Scientist: The target is a DUF4333 domain-containing protein: MRTSIIAASLVASALLSGCSSGNDDAATRTAERLHASLQAEDGSAACDLLSDDAQEQLAESGDSCESAVMDAGIPDTGRVVAVKVYGTAAQVRYDEDVVFLGEFSDGWKVTAAGCSPQADAPYDCQVQGG

The starting nanobody, numbered sequentially along its chain, is: QVQLVESGGGSVQAGGSLRLSCVASGDISDIFLFGWFRQAPGKEREGVAALEVDVGITYYADSVKGRFTVSLDNAKNTVYLQMNSLKPEDTALYYCAAERGFFSIPLNPDSYAYWGQGTQVTVSA

Folding the sequences together gives this model.
Amino acid sequence: MRTSIIAASLVASALLSGCSSGNDDAATRTAERLHASLQAEDGSAACDLLSDDAQEQLAESGDSCESAVMDAGIPDTGRVVAVKVYGTAAQVRYDEDVVFLGEFSDGWKVTAAGCSPQADAPYDCQVQGG
Amino acid sequence: QVQLVESGGGSVQAGGSLRLSCVASGDISDIFLFGWFRQAPGKEREGVAALEVDVGITYYADSVKGRFTVSLDNAKNTVYLQMNSLKPEDTALYYCAAERGFFSIPLNPDSYAYWGQGTQVTVSA
């Protein structure tokens, strides 16, 4: 999953029927791991799940990504209510949060979290890259 | 690709109601957003209402909140705009639009890839 699995992951050659399903599961598990790490107050684990750009943004706003992610205001989540994958991007929607992810060479990473939809503007996210 | 066909426009007096329909066909299984837009003569196209397909979250322009309701009938692939308490300012050509991308801004016409031909709504004083 992290390295060769992402390249050879459930995504690629298993396009029989499970590839699309495997992408949904992998993106969802990454989003769930982020929230679990935050609940466990494990900023290092939380940061490892973020894209490089999201980590860089957080490090610019605080002393480190690890401390800044804990202070970012990402809400506690309820259940997953929807998952959508489009190409190498995914959206995982919870009762109280929307999480965006990208598929990179080392696996799915969270590119934005703590997101709220807006009618006339891009999503308002507590953590985002780029 | 995606085809959108609007209907239900017409003329009505102020205070009246109309229900617009938009039938979607083609490759529509992964549409993320449906939107209703309008354009009055001499004005820019503006967002009216939008709906996220998977979760049913709706968005409304401030000028129509409480008067207009967007909804989706998945069985018929039809998006509705119920317009109540119509005002002369609601007079416009109304368009249905659709978008697959989930980075889109619901009431921004630039976010939408697919468009219908429009249906005219005229509200007389």
């Amino acid at each position: 999953m992290r390295t060769s699995i992402i390249a050879a992951s459930l995504v690629a050659s298993a396009l029989l029927s499970g590839c699309s399903s495997g992408n949904d599961d992998a993106a969802t598990r990454t989003a769930e791991r982020l929230h679990a790490s935050l609940q466990a107050e494990d900023g290092s684990a939380a940061c490892d799940l973020l894209s490089d750009d999201a980590q860089e943004q957080l490090a610019e706003s605080g002393d480190s990504c690890e401390s800044a992610v804990m202070d970012a205001g990402i809400p506690d989540t309820g259940r997953v209510v929807a998952v959508k994958v489009y190409g190498t991007a995914a959206q995982v929607r919870y009762d109280e949060d929307v999480v965006f992810l990208g598929e990179f060479s080392d696996g799915w990473k969270v590119t934005a979290a703590g997101c709220s939809p807006q009618a006339d503007a891009p999503y308002d996210c507590q953590v985002q890259g780029g | 690709q995606v085809q959108l066909v609007e209907s239900g426009g017409g003329s009505v007096q102020a205070g009246g109601s109309l229900r617009l329909s938009c039938v979607a066909s083609g490759d529509i299984s992964d549409i993320f957003l449906f939107g209703w837009f309008r354009q009055a003569p001499g004005k820019e196209r503006e967002g009216v209402a939008a709906l996220e397909v998977d979760v049913g979250i709706t968005y409304y322009a401030d000028s129509v909140k409480g008067r207009f309701t967007v909804s989706l009938d998945n069985a018929k692939n039809t998006v509705y705009l119920q317009m109540n308490s119509l005002k002369p300012e609601d007079t416009a050509l109304y368009y249905c639009a659709a978008e697959r991308g989930f980075f889109s801004i619901p009431l921004n016409p630039d976010s939408y890839a697919y468009w219908g031909q429009g249906t005219q709504v005229t509200v007389s004083a």

Colleague: All structures and binding outcomes here are computed predictions, with no experiment behind them.

Scientist: In which direction does F103Y, in the binder's CDR3, shift affinity?

Colleague: Upward; predicted affinity rises. F103 rests against the target's A89 and F100, while tyrosine, the same ring with a hydroxyl added, keeps only the contact with F100. The contacts don't explain the gain. This variant becomes the parent, the design on which further swaps are made.

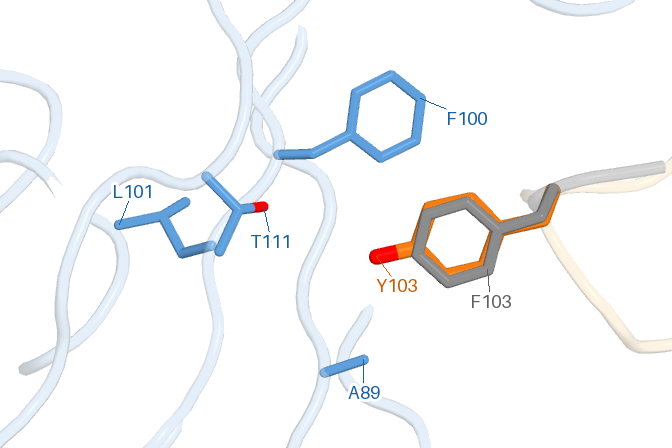
F103Y with target A89, F100, L101 and T111, showing the old side chain in gray, the new one in orange and target residues in blue. These views use one predicted model apiece and draw its polar contacts as dashes; some don't hold up in repeat predictions, and the text doesn't count them.

Scientist: Is binding increased, decreased or unchanged by Y59E, in CDR2?

Colleague: Greatly decreased, in the prediction. Y59 lies along the target's loop at P117, Q118 and A119, and with glutamate the binder can't be placed reliably. A broad ring probably covers that stretch in a way a flexible, charged side chain cannot. Y59 stays.

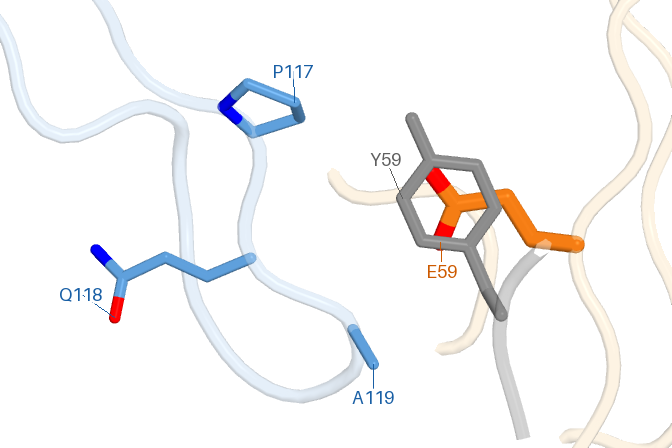
Y59E with target P117, Q118 and A119.

Scientist: What's the verdict on F102S, in CDR3?

Colleague: Unfavourable, with much weaker predicted binding. F102 sits against the target's strands, touching K84, V85, Y86, A89, A90, Q91 and F100. The serine variant has no dependable binding position, presumably because a small polar group leaves that patch uncovered. The parent keeps F102.

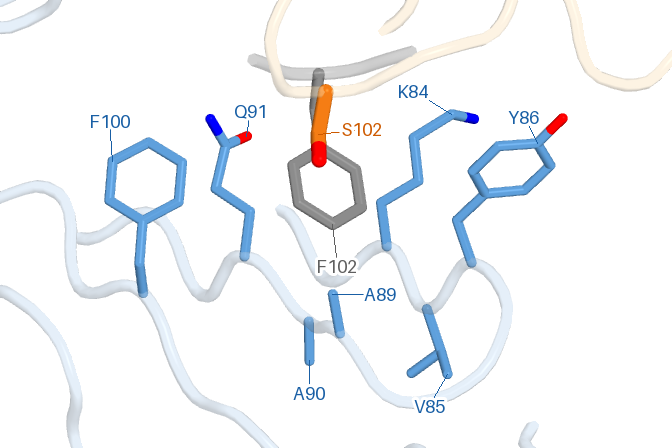
F102S laid onto the parent's pose, with target K84, V85, Y86, A89, A90, Q91 and F100.

Scientist: Suppose CDR3 carries I105F. Does the nanobody become a poorer binder?

Colleague: Yes, it is expected to be far poorer. I105 fits against the target's loop residues D120, A121 and P122, but with phenylalanine the arrangement of the complex is uncertain. Both side chains are hydrophobic, so the ring's size or shape is the likely problem. The swap is dropped.

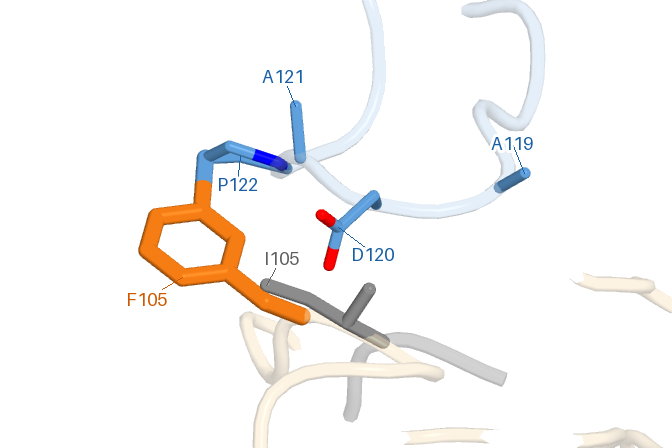
I105F with target A119, D120, A121 and P122.

Scientist: Does I105G, at the same position, improve, impair or maintain binding?

Colleague: It is predicted to impair it severely. Glycine has no side chain to lay against target D120, A121 and P122, and it makes the backbone more flexible. No clear binding mode emerges. Together with the phenylalanine result, this suggests a need for moderate bulk, and I105 remains.

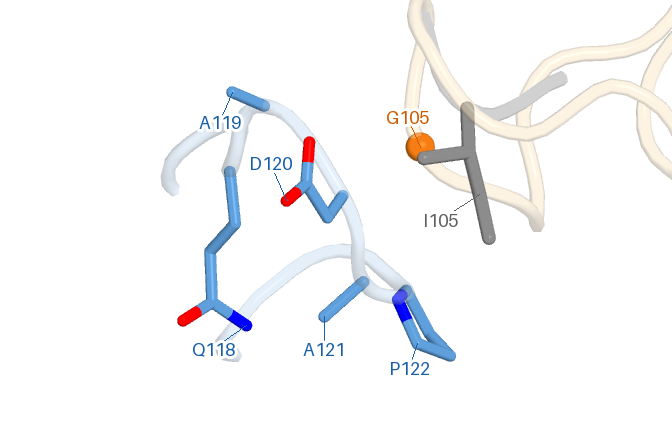
I105G with the target's Q118 through P122.

Scientist: Would P106I, next along CDR3, make it bind any differently from the parent?

Colleague: Yes, far more weakly as modelled. P106 touches the target's A119, and the isoleucine variant finds no convincing position on the target. Proline's ring restricts the backbone, so it may hold this part of CDR3 in a shape that isoleucine doesn't maintain. P106 is kept.

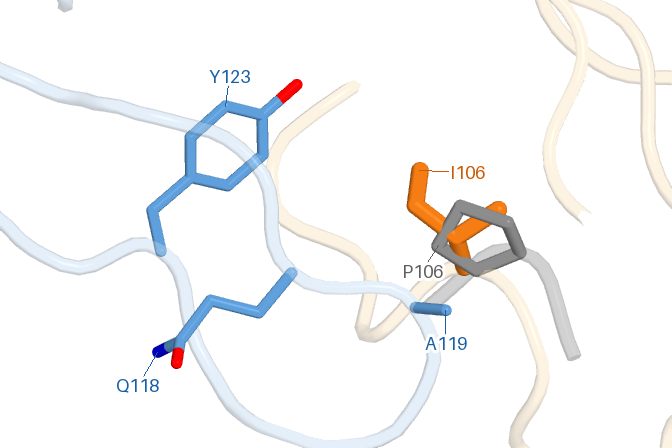
P106I with target Q118, A119 and Y123.

Scientist: Which way does I57R, in CDR2, move affinity?

Colleague: Neither way; predicted affinity is about unchanged. I57 only grazes the target's R93. Arginine reaches the target's P117 but also brings a positive charge close to R93, so added contact and repulsion may cancel out. The swap isn't carried forward.

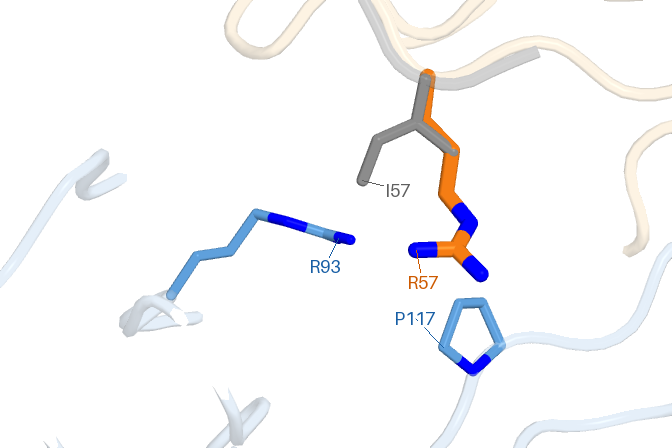
I57R with target R93 and P117.

Scientist: How would you classify the effect of D54Q, also in CDR2?

Colleague: Predicted binding is increased. D54 forms a salt bridge with the target's K84. Neutral glutamine instead touches target A82 and hydrogen bonds to the backbone of V83. The binder's D30 and R100 also gain backbone hydrogen bonds to K84. The longer reach and the lysine's new partners may together outweigh the lost charge pair. The parent now carries F103Y+D54Q.

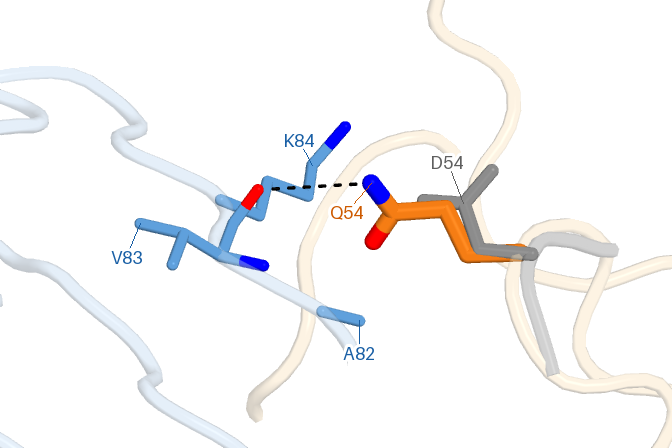
D54Q with target A82, V83 and K84.

Scientist: What's the verdict on L107F, in CDR3?

Colleague: Strongly unfavourable for computed binding. L107 makes a backbone-to-backbone hydrogen bond with the target's A119 and leans on A119 and D120. With phenylalanine, the binder's placement becomes unreliable. The larger, rigid ring may stop the two backbones from coming close enough to pair. Leucine stays.

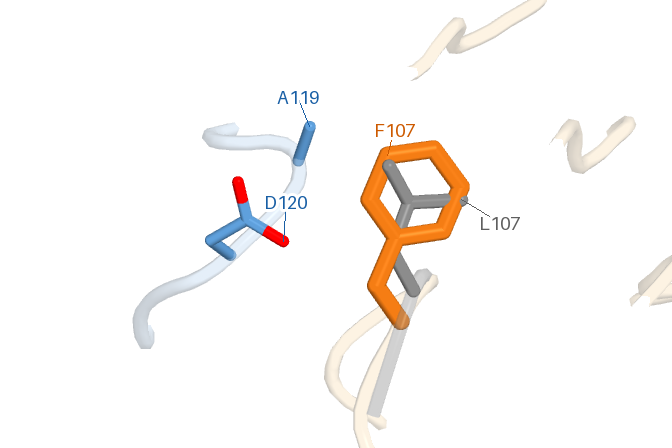
L107F laid onto the parent's pose, with target A119 and D120.

Scientist: Suppose I57P is present in CDR2. Is this a poorer binder?

Colleague: No, it is predicted to be a better one. Proline trades isoleucine's faint contact with target R93 for contact with target P117, which arginine also reaches, but proline brings no positive charge. The binder's E52 gains a salt bridge to target K84 and contact with Y123, and binder D30 now meets target Y86. In exchange, D30 loses its hydrogen bond to K84, while binder F32 and Q54 leave target Q91 and A82, respectively. A stiffer CDR2 may seat the whole interface better. The parent becomes F103Y+D54Q+I57P.

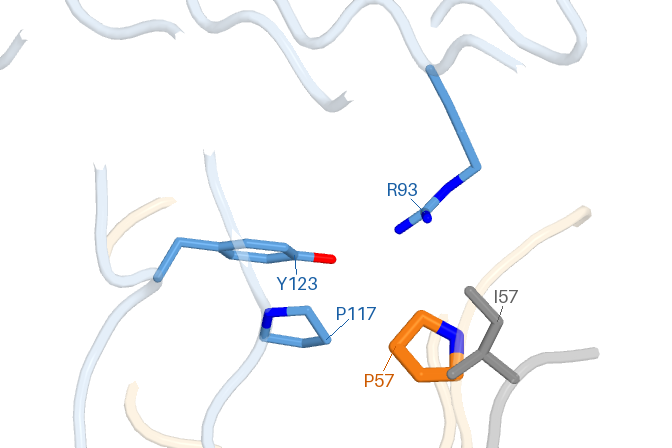
I57P with target R93, P117 and Y123.

Scientist: Does Y103F, restoring the original CDR3 residue, improve, impair or maintain binding?

Colleague: It is expected to maintain it. In this parent, either ring merely brushes the target's P122. Tyrosine's earlier advantage doesn't show here, perhaps because the interface has shifted with the CDR2 swaps. The parent keeps Y103.

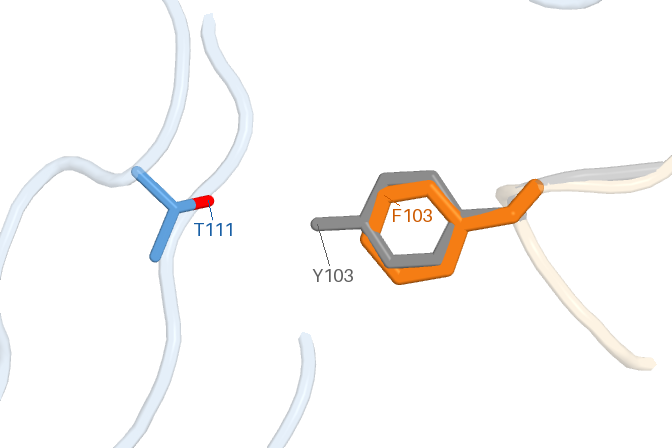
Y103F with target T111.

Scientist: Would R100M, in CDR3, leave binding any different from the parent's?

Colleague: No, essentially no different in the prediction. Both side chains lie against the target's Y86, suggesting that a long chain matters more here than charge. Target K84 loses its salt bridge with binder E52 and its hydrogen bonds with the backbones of binder V53 and V55. New hydrogen bonds may compensate: the binder's I31 backbone, E52 and Q54 reach the target's K84, Q91 and V83 backbone, respectively. R100 is retained.

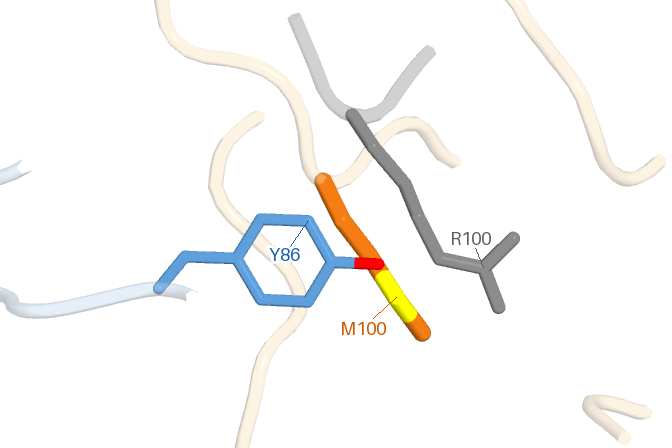
R100M with target Y86.

Scientist: In which direction does Y103L shift affinity?

Colleague: Neither; computed affinity stays about level. Leucine, like tyrosine, makes only glancing contact with the target's P122, so this parent doesn't seem to need an aromatic ring at that CDR3 position. The parent is unchanged.

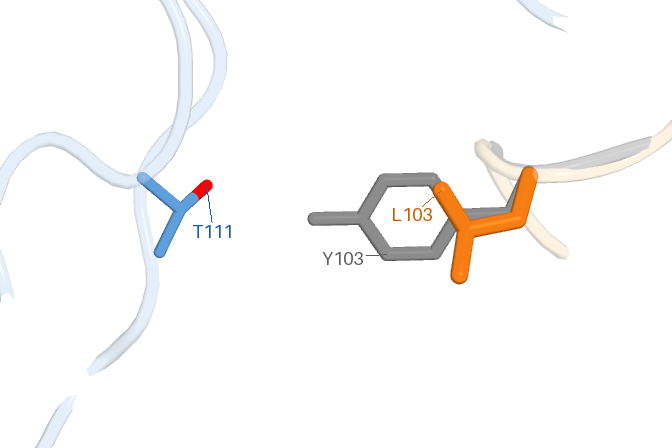
Y103L with target T111.

Scientist: Is binding increased, decreased or unchanged with E52Y, in CDR2?

Colleague: Sharply decreased, as modelled. E52 forms salt bridges with the target's K84 and R93, and both touches and hydrogen bonds to its Y123. The tyrosine variant yields no trustworthy complex. A bulky, neutral ring probably can't stand in for a carboxylate that pairs with two positive side chains. E52 stays.

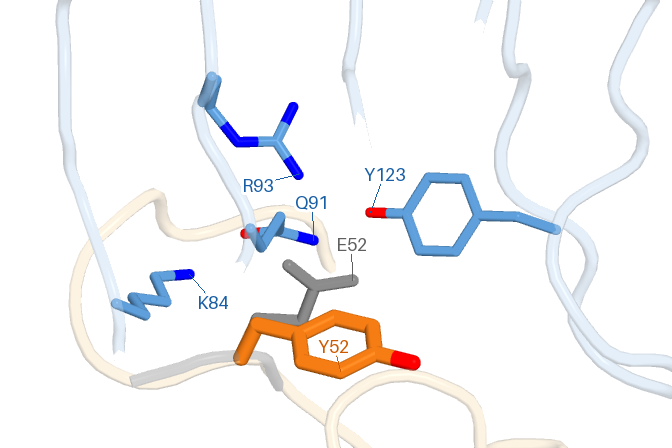
E52Y laid onto the parent's pose, with target K84, Q91, R93 and Y123.

Scientist: What's the verdict on G101V, in CDR3?

Colleague: Unfavourable, with a large predicted loss of binding. G101 just skims the target's Y86, and valine makes no consistent contact with the target. So small a contact hardly explains the drop. Glycine may allow a backbone turn that positions the neighbouring F102, which branched valine would resist. G101 is kept.

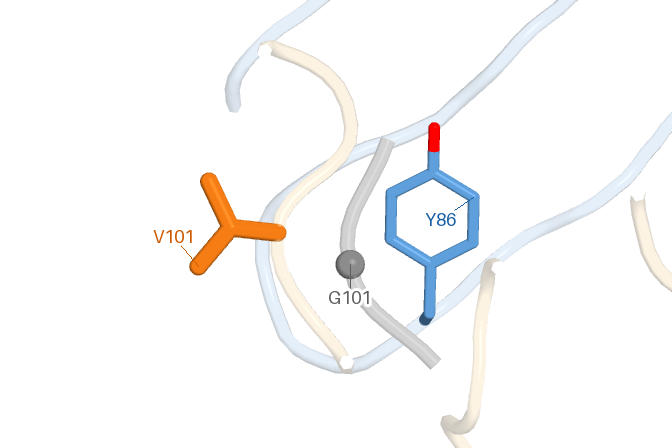
G101V with target Y86.

Scientist: Suppose P106I is made in the current parent's CDR3. Does it become a poorer binder?

Colleague: Yes, a much poorer one by prediction. P106 still rests on the target's A119, and isoleucine again leaves the binding position unresolved. The CDR2 swaps apparently don't relieve the need for proline's shape, so it stays.

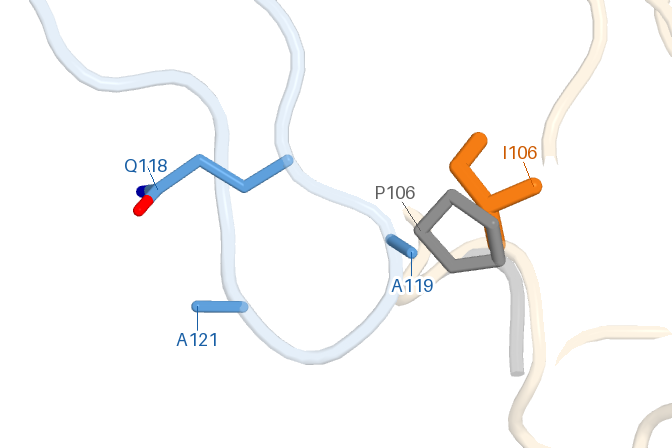
P106I with target Q118, A119 and A121.

Scientist: Which design comes out best overall?

Colleague: The one carrying D54Q+I57P+F103Y. It is predicted to bind far better than the start, with a confidently modelled interface. Its sequence is: QVQLVESGGGSVQAGGSLRLSCVASGDISDIFLFGWFRQAPGKEREGVAALEVQVGPTYYADSVKGRFTVSLDNAKNTVYLQMNSLKPEDTALYYCAAERGFYSIPLNPDSYAYWGQGTQVTVSA

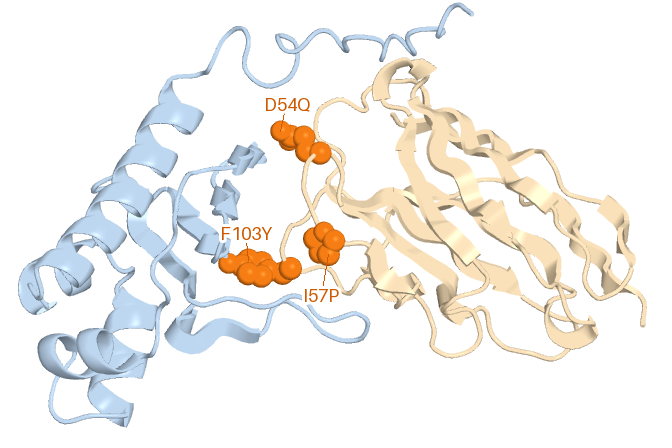
The whole final complex, with the target in pale blue, the binder in pale orange and the side chains changed by D54Q+I57P+F103Y as orange spheres.

Scientist: What does this target want from a binder?

Colleague: The predictions favour a binder that holds both the target's strands and its loop from P117 to Y123. On the strands, that means a large aromatic side chain at binder position 102 and an acidic one at 52, paired with target K84 and R93. Glutamine is preferred to aspartate at 54. Along the loop, they favour the binder's compact P57, aromatic Y59, medium-sized hydrophobic I105 and rigid P106, with L107 pairing its backbone with target A119.

In the final design, position 100 tolerates methionine, and 103 tolerates phenylalanine or leucine. The predictions argue against a small polar residue at 102, glutamate at 59, tyrosine at 52, phenylalanine at 105 or 107, and glycine at 105. They also favour leaving G101 and P106 in place, since both touch little of the target yet seem to set the shape of CDR3.